# Mutating an antibody against a Peptoniphilaceae cupin domain

The starting design is an antibody Fv that rests its heavy chain (HC) and light chain (LC) against a cupin domain from Peptoniphilaceae. All structures and outcomes here come from a model and, though plausible, are untested by experiment.

Target: MKYSVKDTSAKAHNIYESDNQVVTHLNLKAGESIPSHNSDMSVVVVIYEGEIIFTEENKDYTIKAGDIITLKPNLSHSLKALEDSKLMVIKSDLK

Starting design: VH: QVQLVQSEAEVKKPGSSVKVSCKASGGFSRNSIISWVRQAPGQGLEWMGGIKPIRGTTNYAQKFQGRVTITADKSTSTAYMELSSLRSEDTAVYYCARGTDFLFSPGSTGLDYWGQGTLVTVSS VL: DIQMTQSPSSLSASVGDRVTITCRASQSVIFGLNWYQQKPGKAPKLLIYADDALQSGVPSRFSGSGSGTDFTLTISSLQPEDFATYYCQQSLEYPYTFGQGTKVEIK

The predicted pose of the binder on its target:
Amino acid sequence: MKYSVKDTSAKAHNIYESDNQVVTHLNLKAGESIPSHNSDMSVVVVIYEGEIIFTEENKDYTIKAGDIITLKPNLSHSLKALEDSKLMVIKSDLK
Amino acid sequence: QVQLVQSEAEVKKPGSSVKVSCKASGGFSRNSIISWVRQAPGQGLEWMGGIKPIRGTTNYAQKFQGRVTITADKSTSTAYMELSSLRSEDTAVYYCARGTDFLFSPGSTGLDYWGQGTLVTVSS
Amino acid sequence: DIQMTQSPSSLSASVGDRVTITCRASQSVIFGLNWYQQKPGKAPKLLIYADDALQSGVPSRFSGSGSGTDFTLTISSLQPEDFATYYCQQSLEYPYTFGQGTKVEIK
């Protein structure tokens, strides 16, 4: 099945949901930050436009198109957009 | 399509307990979050707590900690909220509502499906 | 706990008016701000989620805007069915918290 982003201008929305996965699309403006948080699911972050600083347990990673971040459950992370950015957040409850 | 069907209205005496059920006709997914929200007559909405029914994780507003217990039965796709030590101030409509695990843990999407509400009246 | 403060608590408006309702959070709730409509005797209805995303089936005259701590619900041209109480709510952190509500009444 094909799922598409409905409105790339919307700040965030879920584009796919199943029993054990959620895919969320994000639009971040330059300078916007998402405060430190965690997930009880495995997380993959895929950036396809722009550039962000991703912070995991006090380690910083600068990521841009072509990069991904993977997180095991319950690791704290935050992010800050260095420029207008578009990304997918894939949360999976892996058994 | 998800529907949330709640148990019928109840009249209770002070000091007793009430247990309200909420059956999800479409079932639960591992990403489902069931919240309980109450509304006293003429008042606003107040979140009491929630549960991830498949994962079993619960969280309660501090105001209700120690008096509220939220559970779920996966086999019947039913969530429950039990409120103990009832007082007249607990007279309210109690709603269950569904959100989905979202970008931030413990975050949720907005509550897109709501039960019809269960009136609980506490009177002597 | 994140406190949500709505303004105004009530307003009177006419059909066709542009109506704005504001919501302030005591700390950032980015991507976690939702708006609901509630009519007497009915359960709330989700209008806007994730700050500015329009819920499926909600008329396009409703819009959400804002970021961080300051948010606005706008009804571009008020309709007779829009007279109701509106609530903002954050669902970023437990406990999820609601604003006190804004009642929109016919003028």

Numbering is sequential along each chain, and residues without an HC or LC label are the target's. HC CDR1 meets the loop around Asp19, while HC CDR2 forms salt bridges with Asp40 and Asp93. HC CDR3 lays hydrophobic side chains across Thr24, Leu26 and Ile34, and the LC gathers around Lys11 to His13. Each mutant is compared with the parent, the best design so far.

## What do HC serine 105 to aspartate and LC phenylalanine 31 to tyrosine do?

Prediction: Computed binding goes up, and both mutations enter the parent. HC Asp105 keeps the backbone hydrogen bond with Asn38 and adds a bond to the backbone of Asp40, despite their like charges. LC Tyr31 stays on Lys11, Ala12 and Ile34 but leaves Leu26 and Leu28. Either mutation could be responsible.

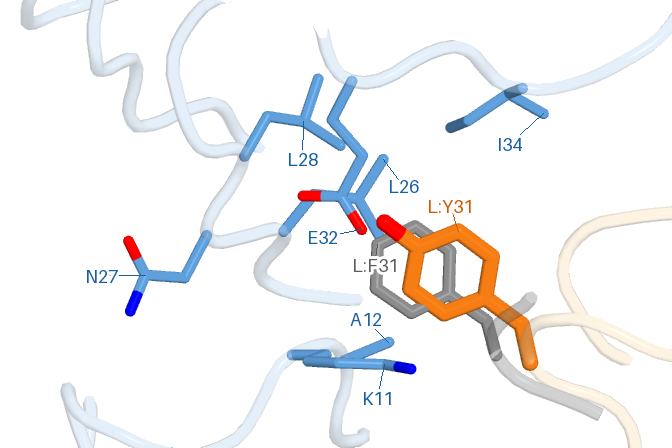
LC phenylalanine 31 (gray) to tyrosine (orange), with target residues including Lys11, Ala12 and Ile34 in blue. Only one of the repeated predictions is pictured each time, with dashes for its possible hydrogen bonds; only those that persist from model to model count as bonds in the text.

## How do HC aspartate 101 to phenylalanine and LC tyrosine 49 to leucine fare?

Prediction: The mutant underperforms in silico. HC Phe101 keeps the contact with Met41 and removes a negative charge near Asp40. LC Leu49, however, loses the tyrosine's packing on His13 and its hydrogen bond to the Asn14 backbone, which may be the greater cost.

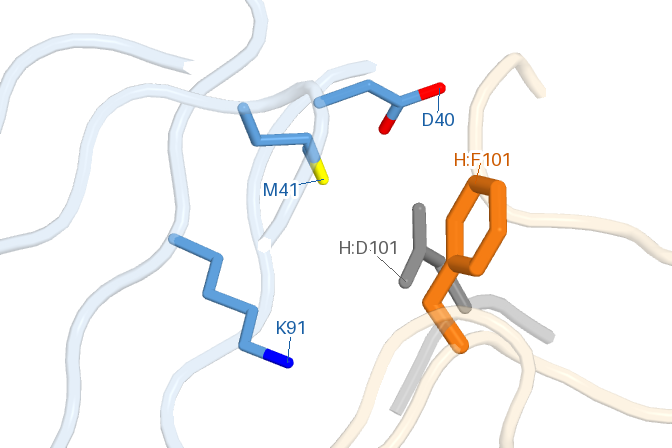
HC aspartate 101 to phenylalanine, near Asp40, Met41 and Lys91.

## What about HC asparagine 31 to valine?

Prediction: This mutation is predicted to stabilize the complex and is carried forward. The asparagine hydrogen-bonds to the backbone of Ser18, Asp19 and Gln21. Valine keeps only the backbone-to-backbone bond with Asp19, but extends the packing from Asn20 and Val22 to Glu17, Gln21 and Met41. Burying a compact nonpolar group seems worth more here than the lost bonds.

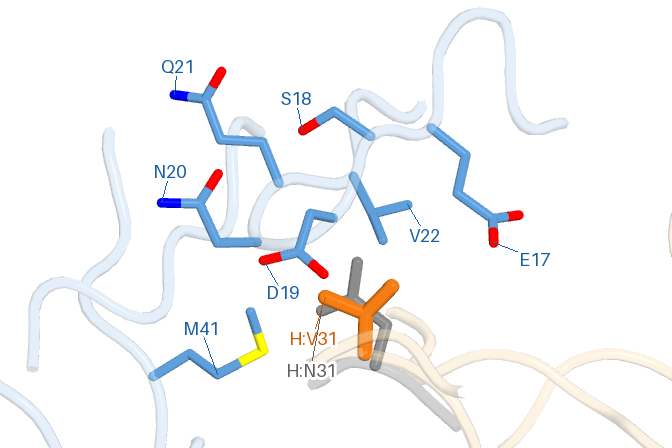
HC asparagine 31 to valine, beside Glu17 through Val22 and Met41.

## And HC aspartate 101 to leucine with HC aspartate 105 to phenylalanine?

Prediction: Computed binding holds steady, so the parent stays. Two negative charges leave the vicinity of Asp40, and HC Phe105 reaches Ile34 and His37. Losing the Lys91 salt bridge and the Asn38 backbone bond may offset those gains.

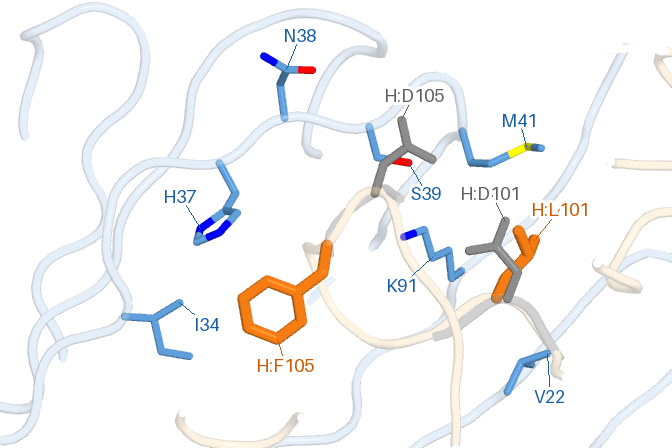
HC aspartate 101 to leucine and aspartate 105 to phenylalanine, near Ile34, His37, Met41 and Lys91.

## What does HC arginine 30 to serine change?

Prediction: The mutation is predicted to be tolerated, without gain, and is not adopted. Hydrogen bonds to Asp93 and the Asp19 backbone apparently make up for arginine's salt bridge with Asp93.

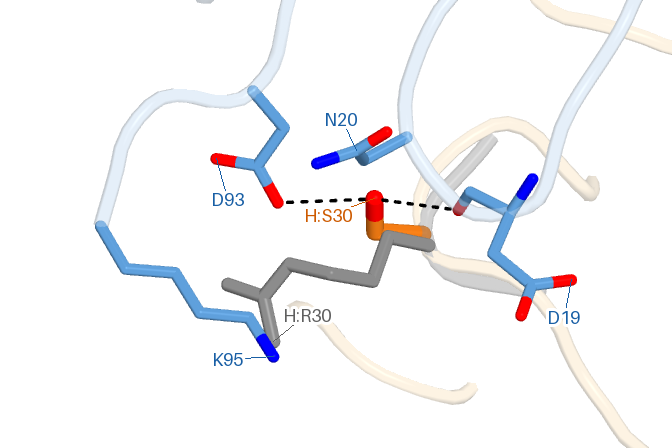
HC arginine 30 to serine, near Asp19 and Asp93.

## Does LC tyrosine 31 to phenylalanine matter?

Prediction: By the model, this reversal is about as likely to bind as the parent, which stays. Both rings cover Lys11, Ala12 and Ile34, and phenylalanine adds Leu28. The hydroxyl looks dispensable, hinting that HC Asp105 drove the first mutant's gain.

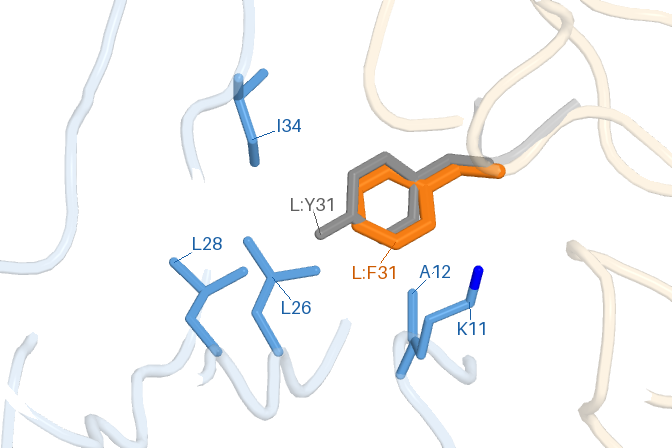
LC tyrosine 31 to phenylalanine, near Lys11, Ala12, Leu28 and Ile34.

## What happens with HC aspartate 101 to tyrosine?

Prediction: Computed binding is essentially unchanged, and the aspartate remains. Tyrosine turns a likely repulsion from Asp40 into a hydrogen bond but forfeits the Lys91 salt bridge, seemingly an even trade.

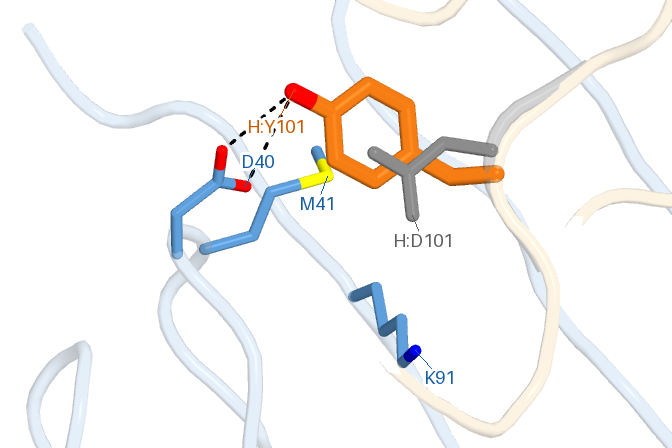
HC aspartate 101 to tyrosine, near Asp40, Met41 and Lys91.

## What of HC phenylalanine 102 to methionine, HC leucine 103 to threonine and LC alanine 53 to threonine?

Prediction: The trio is predicted to be severely damaging. HC Met102 only grazes the target, HC Thr103 has no lasting contact, and both lose their backbone bonds to Lys91. LC Thr53 trades His13 for Ala10 and Ala12. Poorer seating of HC CDR3 is a plausible cause.

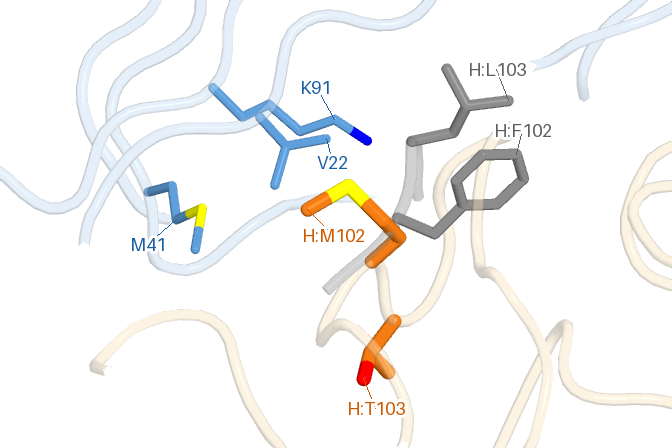
HC phenylalanine 102 to methionine and leucine 103 to threonine, with the parent laid onto the new pose near Val22, Met41 and Lys91.

## How about HC leucine 103 to isoleucine, LC tyrosine 31 to aspartate and LC aspartate 52 to asparagine?

Prediction: Computed binding goes down sharply, and the antibody shifts on the target. HC Ile103 leaves Thr24, Leu26, Val89 and Lys91 for Ala12. LC Asp31 gains a salt bridge with Lys11 but abandons Ala12 and Ile34, while LC Asn52 loses Lys11. Even HC CDR1 lets go of Asp19, so the trouble appears widespread.

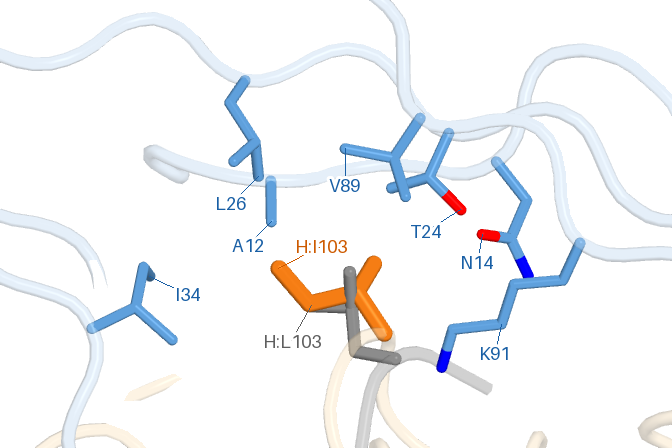
HC leucine 103 to isoleucine, near Ala12, Thr24, Leu26 and Val89.

## What follows from HC aspartate 101 to tyrosine, HC phenylalanine 102 to glycine and HC leucine 103 to valine?

Prediction: This mutant outperforms in silico and becomes the parent. HC Tyr101 again bonds to Asp40. HC Gly102 and HC Val103 give up side-chain packing but keep their backbone bonds to Lys91, and HC Phe104 gains Pro35. Since the tyrosine alone is neutral, the smaller neighbors may help the loop settle.

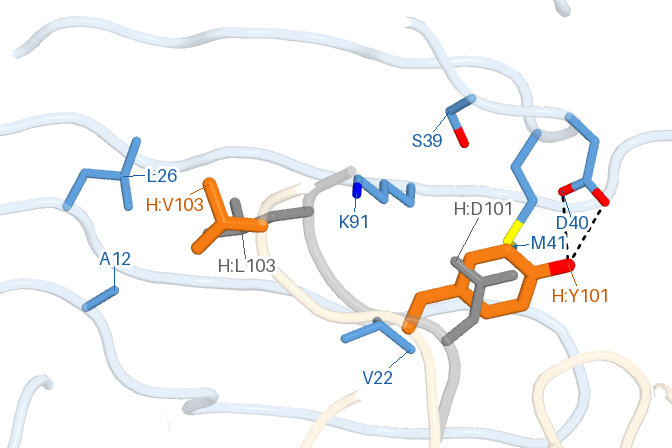
HC aspartate 101 to tyrosine and leucine 103 to valine, near Asp40, Met41 and Lys91.

## What do HC arginine 30 to serine and LC tyrosine 96 to tryptophan do together?

Prediction: The pair is predicted to be advantageous, and both are kept. HC Ser30 again replaces the Asp93 salt bridge with hydrogen bonds. Neither residue at LC 96 steadily touches the target, and the serine alone is neutral in an earlier parent, so these contacts leave the gain unexplained.

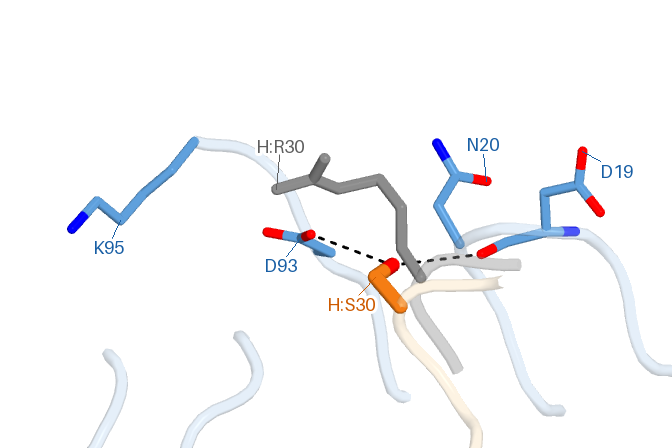
HC arginine 30 to serine, near Asp19, Asp93 and Lys95.

## Does LC serine 91 to aspartate make a difference?

Prediction: Computed binding barely moves, and the parent stands. Neither side chain holds a target contact, though HC Phe104 loses a backbone bond to Lys91.

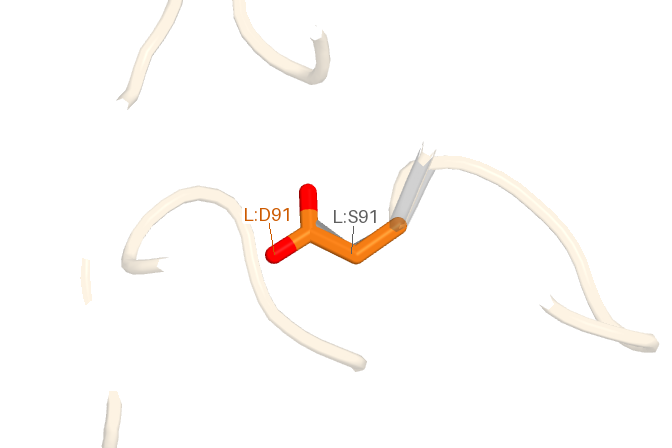
LC serine 91 to aspartate, with no target residue close enough to draw.

## How do LC tyrosine 49 to serine and LC aspartate 52 to glutamine compare?

Prediction: The model finds this mutant less likely to bind. LC Gln52 preserves the aspartate's contacts, but little LC Ser49 misses His13 and Asn14, and the salt bridge from LC Asp51 to Lys11 disappears. The missing tyrosine is the likelier cause.

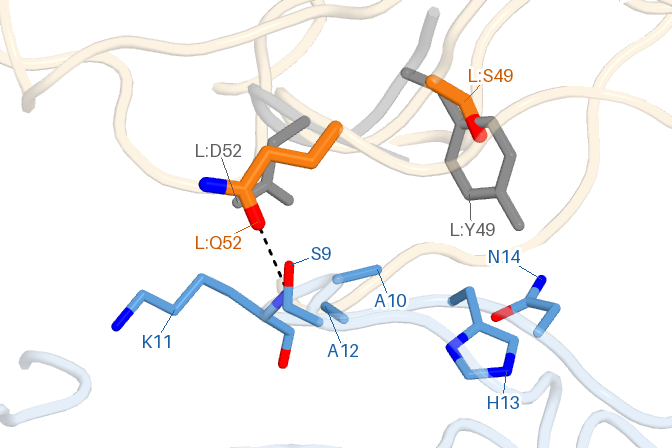
LC tyrosine 49 to serine and aspartate 52 to glutamine, along Ser9 to Asn14.

## And LC tyrosine 49 to asparagine with LC aspartate 52 to threonine?

Prediction: These mutations are predicted to destabilize the complex. LC Thr52 holds Lys11 but drops Ala10. LC Asn49 loses both His13 and Asn14, suggesting that polarity cannot replace tyrosine's reach.

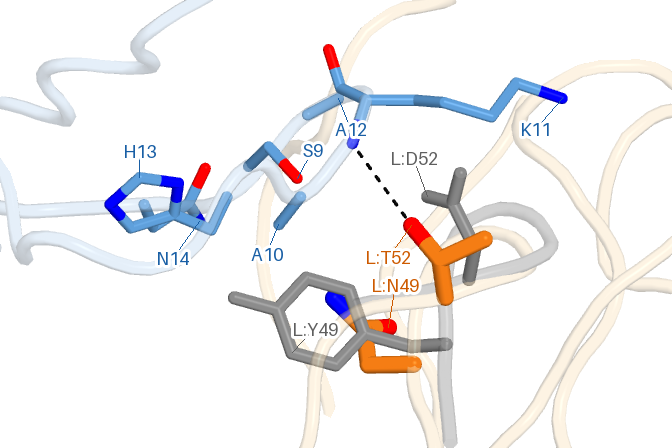
LC tyrosine 49 to asparagine and aspartate 52 to threonine, along Ser9 to Asn14.

## What about HC serine 30 to glycine and LC tyrosine 49 to phenylalanine?

Prediction: Computed binding goes down steeply, leaving the parent in place. HC Gly30 loses Asp93, and neighboring HC Val31 slips off Glu17, Asp19 and Asn20. LC Phe49 keeps a ring yet loses His13 and Asn14, so the hydroxyl may matter. Either mutation could carry the blame.

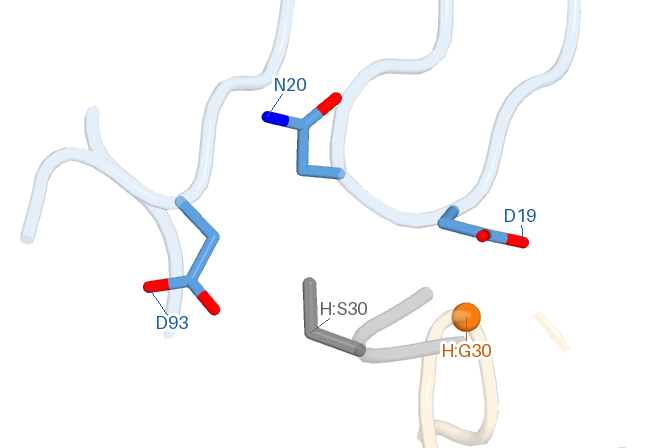
HC serine 30 to glycine, near Asp19, Asn20 and Asp93.

## What this target wants

The best design carries HC Ser30, Val31, Tyr101, Gly102, Val103 and Asp105, plus LC Tyr31 and Trp96. It far outperforms the start in silico, with a confidently modelled interface.

Best design: VH: QVQLVQSEAEVKKPGSSVKVSCKASGGFSSVSIISWVRQAPGQGLEWMGGIKPIRGTTNYAQKFQGRVTITADKSTSTAYMELSSLRSEDTAVYYCARGTYGVFDPGSTGLDYWGQGTLVTVSS VL: DIQMTQSPSSLSASVGDRVTITCRASQSVIYGLNWYQQKPGKAPKLLIYADDALQSGVPSRFSGSGSGTDFTLTISSLQPEDFATYYCQQSLEYPWTFGQGTKVEIK

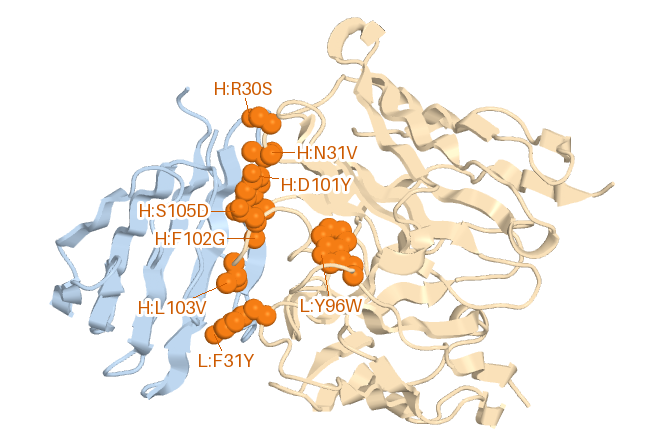
The final complex, with the target pale blue, the binder pale orange and mutated side chains as orange spheres.

The predictions favor a compact hydrophobe at HC 31 against Glu17 to Val22, the only gain from a single mutation. HC 30 suits serine or arginine, both able to engage Asp93, while HC Lys52 and HC Arg55 supply positive charge for Asp40. In HC CDR3, the favored combination is tyrosine at 101, small residues at 102 and 103 with backbone bonds to Lys91, phenylalanine at 104 on Ile34 and His37, and aspartate at 105 beside Ser39.

On the LC, the model favors an aromatic ring at 31, aspartates at 51 and 52 around Lys11, and tyrosine at 49. Every mutant replacing that tyrosine underperforms, although each carries a second mutation. The predictions also argue against combinations that pull HC CDR1 off the Asp19 loop or HC CDR3 away from Lys91.